# Side-chain swaps in a minibinder against a CENP-V/GFA domain protein

A loop phenylalanine, followed directly by a glutamate, marked the binding site on the target, a CENP-V/GFA domain-containing protein from Aspergillaceae. A 92-residue minibinder lay across this site with its first and third helices.

Target sequence: MHTGSCLCQAVRYEYQGEPVQKSICHCLTCRKLCSGASTNILIPSALFNLTSGKVKHYTVTHESGMHLTASFCEHCGVLLYKTADDPAFECMVVLQVGTLDEPDTFDRAAPDTEQYIGYRAKWRPPLEYAAQKEGFS

Starting binder: YRELFREFRQLYRAIPANPDNPEDTEEDIERLQRLAARLEELIEELEEEVEEEEEEEGEETEAERFRIRLRRRVLQSMLEVIEQLIRAKRQQ

Co-folded model of the target and the binder:
Amino acid sequence: MHTGSCLCQAVRYEYQGEPVQKSICHCLTCRKLCSGASTNILIPSALFNLTSGKVKHYTVTHESGMHLTASFCEHCGVLLYKTADDPAFECMVVLQVGTLDEPDTFDRAAPDTEQYIGYRAKWRPPLEYAAQKEGFS
Amino acid sequence: YRELFREFRQLYRAIPANPDNPEDTEEDIERLQRLAARLEELIEELEEEVEEEEEEEGEETEAERFRIRLRRRVLQSMLEVIEQLIRAKRQQ
């Protein structure tokens, strides 16, 4: 069992199991949502649960055409997770790894994939151990 | 697939709240085992679907392979959790 929370602690969550995927996404949507790129783990939504508080939602049309919903704390503004209506992401939540509570969980979230690498900033070298993808796949 | 997620979610949330009744423990194990069997069946179906997609090439095929592989990983993660729950219940 792993837990996460926003900066002000009003929103808390838990999940079980290992991440289905660990990624950095350089897409333009994540550039804005996360100030440069997002660092994500994918968790089955059935294994994910909000345990305290409520999130606010903001839905945008992603450059892939899917509808991406950002879920964030209305008090402190921290983005906790994203969901999408693309069949590939059905029944999953995309957790922002910086919201994880455990001290070394962020270090263990080393991405296995970098996505939308065409938008990666030139001052940001690729992770040599991660698969490099032009899109999500 | 969505029906399976709904059933899993109901069972997953109920198990921690029902810790020490022996009759409920055996029933919970049986429900978990049936769900595991359904997950294994879906995983097999997805593996067959991957084999069919390998006969085709192109961008649509790559996107479909990604979708199927991701869904398979999701089901495998859920199955692993069910197996952990069964083990925990048997230790009670």

All structures and binding effects here were computed rather than measured, and may be mistaken. Each mutant carried two swaps in the binder and was compared with the baseline, the best design up to that point.

## Serine in place of Arg9, aspartate in place of Ser77

Arg9, in helix 1, hydrogen-bonded to the target backbone at Ser45 and Phe48. Ser77, in helix 3, grazed the target's Gly17, Glu18, Pro44 and Leu47. Carrying these swaps, the binder formed a far weaker predicted interaction than the baseline. No reliable placement emerged. Serine probably lacked arginine's reach, and aspartate may have suited its greasy, acidic surroundings poorly.

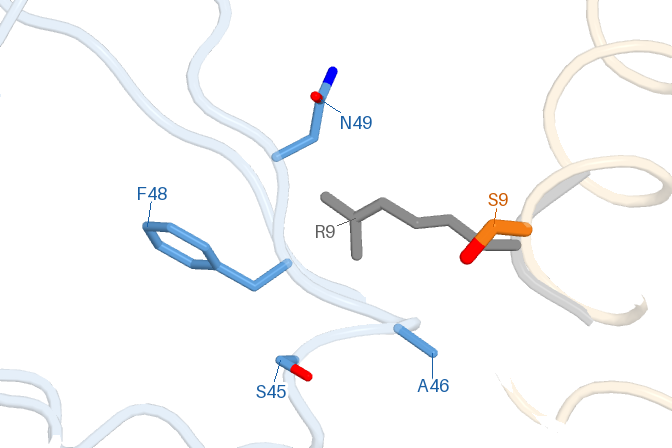
Serine (orange) in place of Arg9 (gray), laid onto the earlier pose beside target Ser45, Ala46 and Phe48 (blue). Throughout, dashed lines are the polar contacts of just the one model drawn; a bond that most other predictions lack is treated as absent in the text.

## Leucine in place of Tyr12, leucine in place of Arg73

Tyr12 hydrogen-bonded to the target's Gln16, and Arg73 rested on its Val20. Put simply, the mutant was predicted to stick about as before. Leu12 only brushed the target, while Leu73 still met Val20, suggesting that a hydrocarbon chain sufficed there.

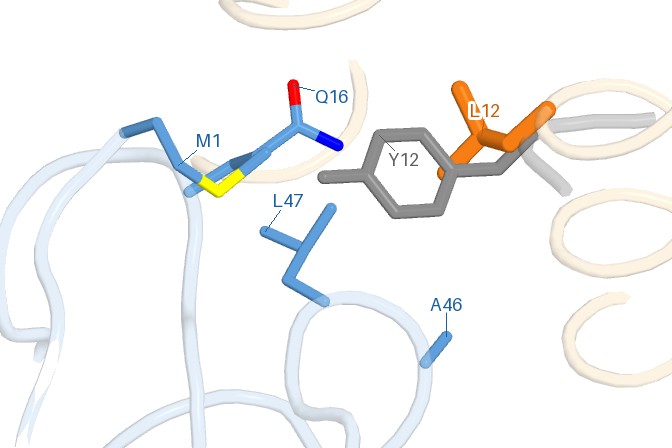
Leucine in place of Tyr12, near target Gln16, Ala46 and Leu47.

## Lysine in place of Arg2, arginine in place of Leu70

Arg2 formed a salt bridge with the target's Glu90, and Leu70 sat against its Val20, Leu42, Phe89 and Met92. The predicted affinity trailed the baseline's. Lys2 kept the bridge. Arg70 hydrogen-bonded to Gln21 and the Ala88 backbone but retained only Met92 from the hydrophobic patch, probably a poor trade.

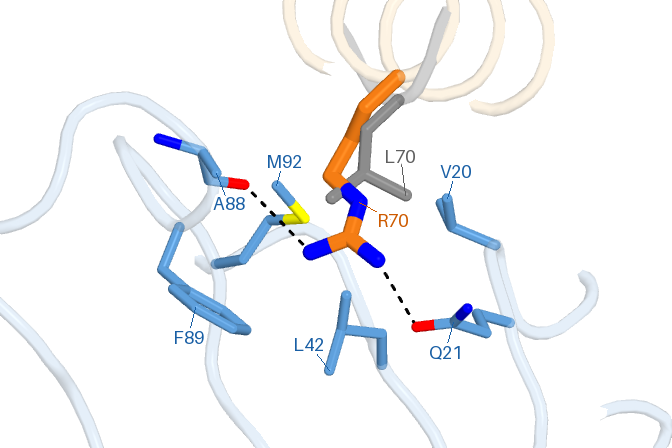
Arginine in place of Leu70, among target Val20, Gln21, Phe89 and Met92.

## Tyrosine in place of Arg71, alanine in place of Val81

Arg71 also bridged to the target's Glu90, while Val81 touched its Gln16 and Leu47. This binder's modelled interaction was weaker than the baseline's. Neutral Tyr71 lost the bridge, and the smaller Ala81 reached only Leu47. The binder shifted, with its Arg9 replacing Arg2 as Glu90's salt-bridge partner, so several changes could have contributed.

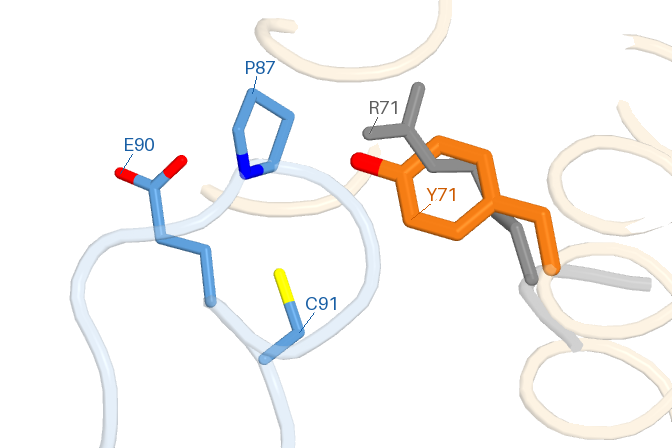
Tyrosine in place of Arg71, near target Pro87, Glu90 and Cys91.

## Tyrosine in place of Phe8, serine in place of Arg71

Phe8 covered the target's Ala46 and Leu47, and Arg71 paired with its Glu90. The mutant was expected to stick less tightly. Tyr8 preserved the ring's contacts, but Ser71 made no lasting ones. With both replacements of Arg71 accompanying a decline, the lost salt bridge was the likelier cause.

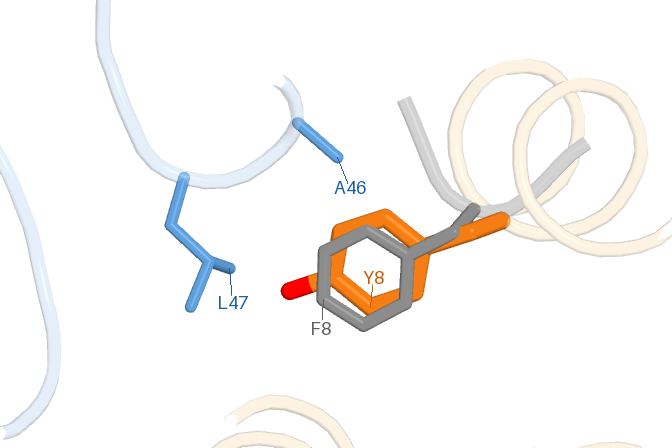
Tyrosine in place of Phe8, beside target Ala46 and Leu47.

## Glutamine in place of Phe66, histidine in place of Gln84

Phe66 nestled against the target's Ala88, Phe89, Phe136 and Ser137, whereas Gln84 only skimmed its Gln16. The computed affinity fell far below the baseline's, and the binder's position became uncertain. Replacing a ring with a polar amide amid target aromatics seemed more consequential than the peripheral swap.

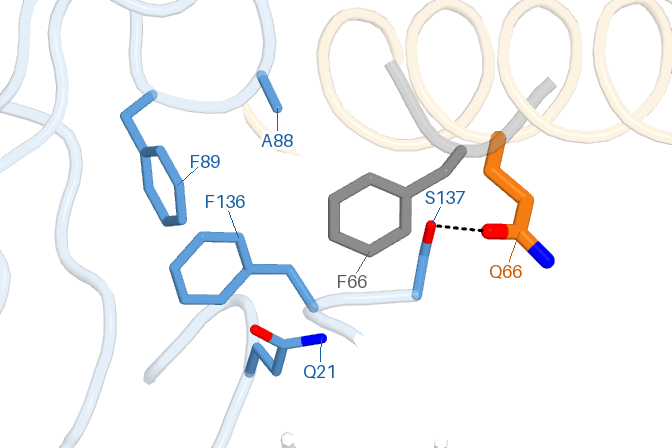
Glutamine in place of Phe66, near target Ala88, Phe89 and Phe136.

## Lysine in place of Tyr1, valine in place of Phe66

Tyr1, at the binder's tip, leaned on the target's Cys91, and Phe66 met its Phe89 and Phe136. With these swaps, the predicted interaction was far weaker than the baseline's. No dependable complex formed. Valine was hydrophobic but perhaps too short to span both target rings, though Lys1 could have contributed.

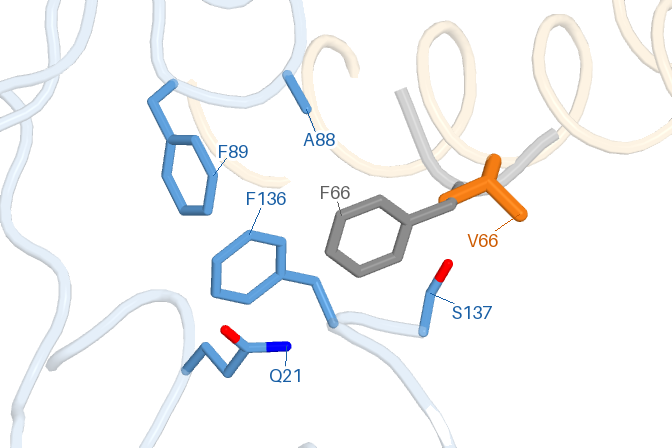
Valine in place of Phe66, near target Ala88, Phe89 and Phe136.

## Lysine in place of Arg2, tyrosine in place of Arg73

Arg2 paired with the target's Glu90, and Arg73 lay along its Val20. This mutant was predicted to stick far less tightly, and no trustworthy arrangement was found. Lysine had earlier kept the bridge and leucine had been tolerated at 73, so the rigid ring was suspect, but no contacts could confirm this.

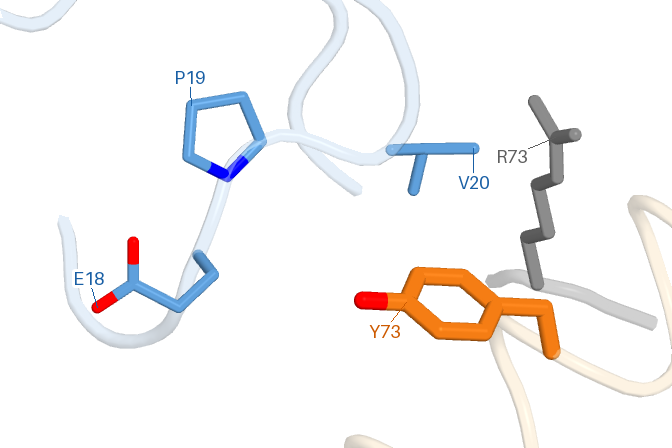
Tyrosine in place of Arg73, near target Glu18, Pro19 and Val20.

## Tyrosine in place of Ala63, threonine in place of Ser77

Both small helix 3 residues scarcely reached the target, Ala63 near Ser137 and Ser77 near Gly17 and Pro44. The predicted affinity exceeded the baseline's. Tyr63 lay against the target's Asp86 and Ala88, hydrogen-bonding to the former and to the latter's backbone. Thr77, a methyl group larger than serine, settled against Gly17 and Pro44. Either could have helped by filling unused space. This mutant became the baseline.

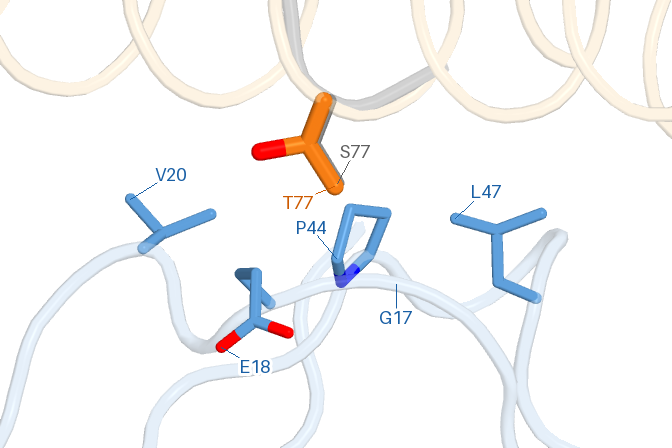
Threonine in place of Ser77, near target Gly17, Glu18 and Pro44.

## Histidine in place of Phe66, leucine in place of Thr77

Phe66 occupied the target's aromatic patch, and Thr77 met its Gly17 and Pro44. The pair gave a far weaker modelled interaction than the baseline. Leu77 additionally reached Leu47, but His66 kept only Ser137, and the binder's Leu70 lost Phe89 and Met92. A smaller, polar ring apparently served the patch poorly, although Leu77's bulk may also have mattered.

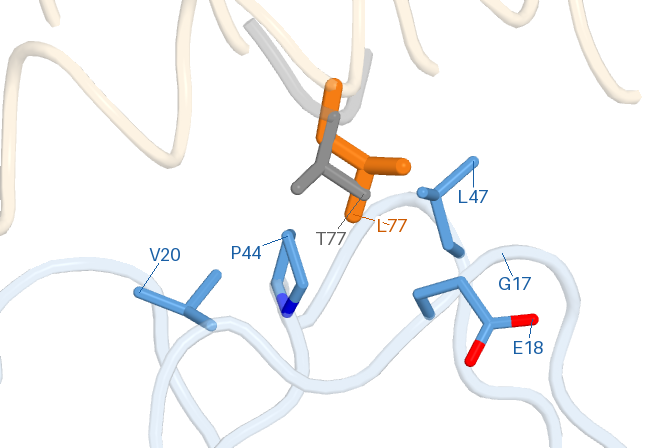
Leucine in place of Thr77, near target Gly17, Pro44 and Leu47.

## Methionine in place of Leu70, glycine in place of Met78

In this baseline, Leu70 touched the target's Gln21, Phe89 and Met92, while Met78 grazed its Pro44 and Leu47. The mutant was expected to stick much as before. Flexible Met70 added Val20, and Gly78 had no stable contact. Any packing gain may have been offset by glycine, which tends to loosen helices. Neither swap was kept.

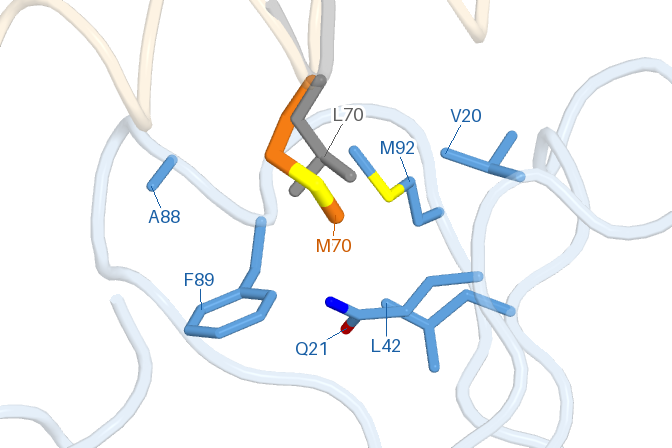
Methionine in place of Leu70, among target Val20, Gln21, Phe89 and Met92.

## Leucine in place of Tyr1, glutamate in place of Val74

Tyr1 rested on the target's Glu90 and Cys91, and Val74 on its Val20, Pro44 and Met92. The computed affinity roughly equalled the baseline's. Leu1 disengaged, while Glu74 still met Pro44 and Met92, probably through its hydrocarbon stem. New hydrogen bonds from the binder's Arg71 and Thr77 to the target backbone may have compensated.

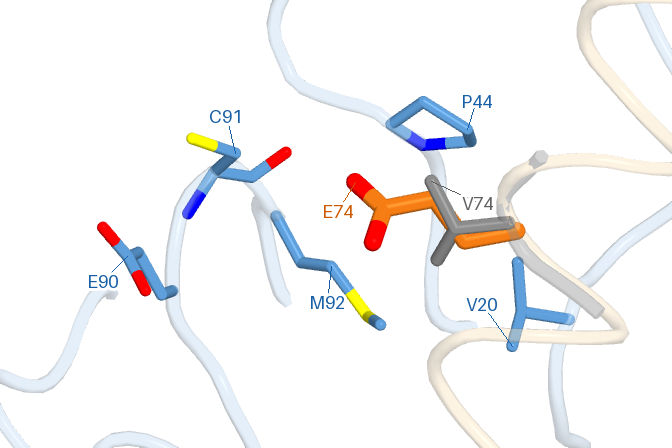
Glutamate in place of Val74, near target Val20, Pro44 and Met92.

## Tyrosine in place of Phe5, glutamine in place of Arg67

Phe5 covered the target's Pro44, Ser45, Ala46 and Cys91, and Arg67 lay against its Pro87 and Ala88. Carrying both swaps, the binder about matched the baseline's predicted interaction. Gln67 kept the same neighbours. Tyr5 hydrogen-bonded to Ser45 and nearby target backbone, but such bonds may only have repaid the cost of displacing water.

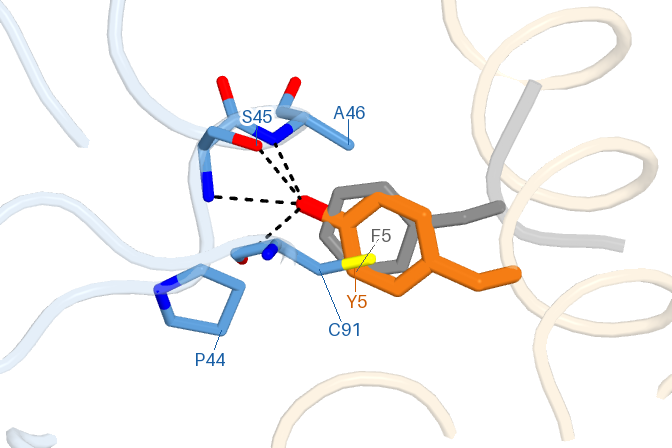
Tyrosine in place of Phe5, near target Ser45, Ala46 and Cys91.

## Lysine in place of Phe66, isoleucine in place of Val74

Phe66 lay against the target's Phe89 and Phe136, and Val74 against its Val20, Pro44 and Met92. Put simply, the mutant was predicted to stick far less tightly. Ile74 preserved valine's contacts, whereas charged Lys66 held only Ser137. Losing the aromatic packing was again the likely cause.

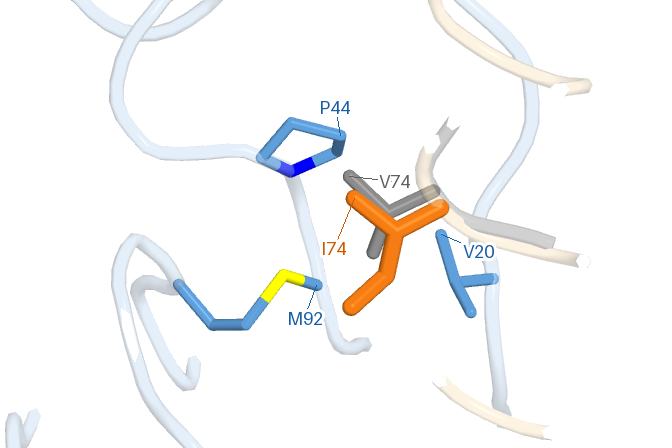
Isoleucine in place of Val74, among target Val20, Pro44 and Met92.

## Leucine in place of Tyr12, phenylalanine in place of Val74

Tyr12 bonded to the target's Gln16 and now also touched its Leu47, while Val74 met Val20, Pro44 and Met92. The expected affinity was about level with the baseline's. Leu12 again gave up the hydrogen bond, and Phe74 exchanged Val20 for Cys91. Both positions appeared forgiving.

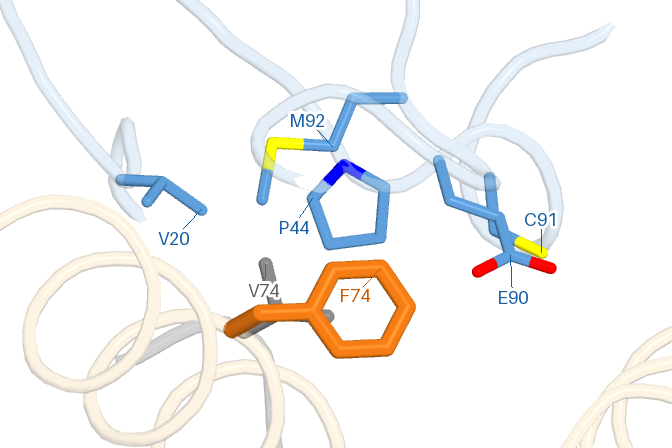
Phenylalanine in place of Val74, near target Pro44, Cys91 and Met92.

## Leucine in place of Arg2, methionine in place of Leu70

Arg2 bridged to the target's Glu90, and Leu70 touched its Gln21, Phe89 and Met92. With these swaps, the predicted interaction was stronger than the baseline's. Leu2 only brushed Glu90 and Cys91, leaving the bridge to the binder's Arg71. Met70 met Val20, Phe89 and Met92, and Thr77 gained a hydrogen bond to the target's Glu18 backbone. Methionine may have fitted the patch better, but its earlier pairing had been neutral, so neither swap could be credited alone. Both were kept.

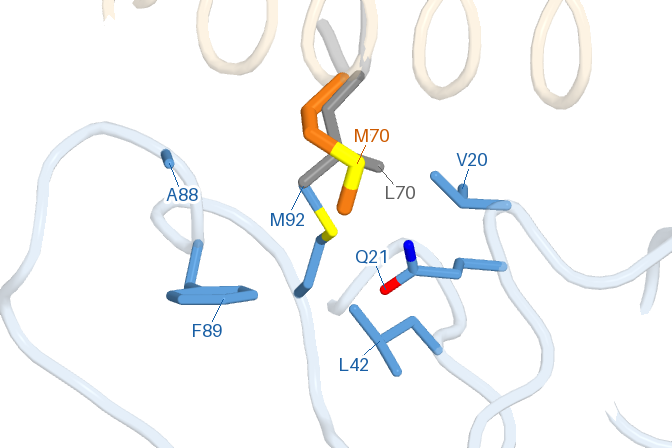
Methionine in place of Leu70, among target Val20, Phe89 and Met92.

## The final design and the target's preferences

That mutant was the best overall, with far stronger predicted binding than the start and a confidently modelled interface. It carried Leu2, Tyr63, Met70 and Thr77.

Final binder: YLELFREFRQLYRAIPANPDNPEDTEEDIERLQRLAARLEELIEELEEEVEEEEEEEGEETEYERFRIRMRRRVLQTMLEVIEQLIRAKRQQ

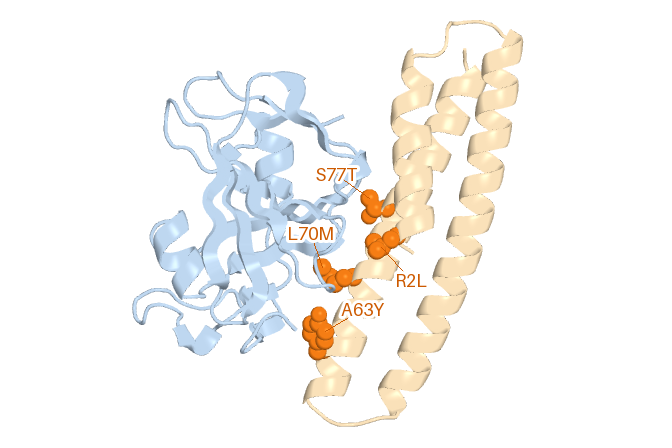
The final complex, with the target pale blue, the binder pale orange and side chains differing from the start as orange spheres.

The predictions most clearly favored phenylalanine at binder position 66, against the target's Phe89 and Phe136. Every mutant replacing it, whether with a small, polar or charged residue, fared far worse, though each carried another swap. They also favored a hydrophobic chain at 70 for the target's Val20, Phe89 and Met92, and arginine at 71 for its Glu90. Tyrosine at 63, reaching the target's Asp86, was favored together with compact threonine at 77, over its Pro44.

On helix 1, the favored designs kept aromatic rings at 5 and 8 around the target's Ala46, along with Arg9. Positions 1, 2, 12, 67 and 74 allowed more variety. Besides losing Phe66 or Arg71, the predictions argued against arginine at 70 and, less certainly, against tyrosine at 73, aspartate or leucine at 77, and shortening Arg9 or Val81.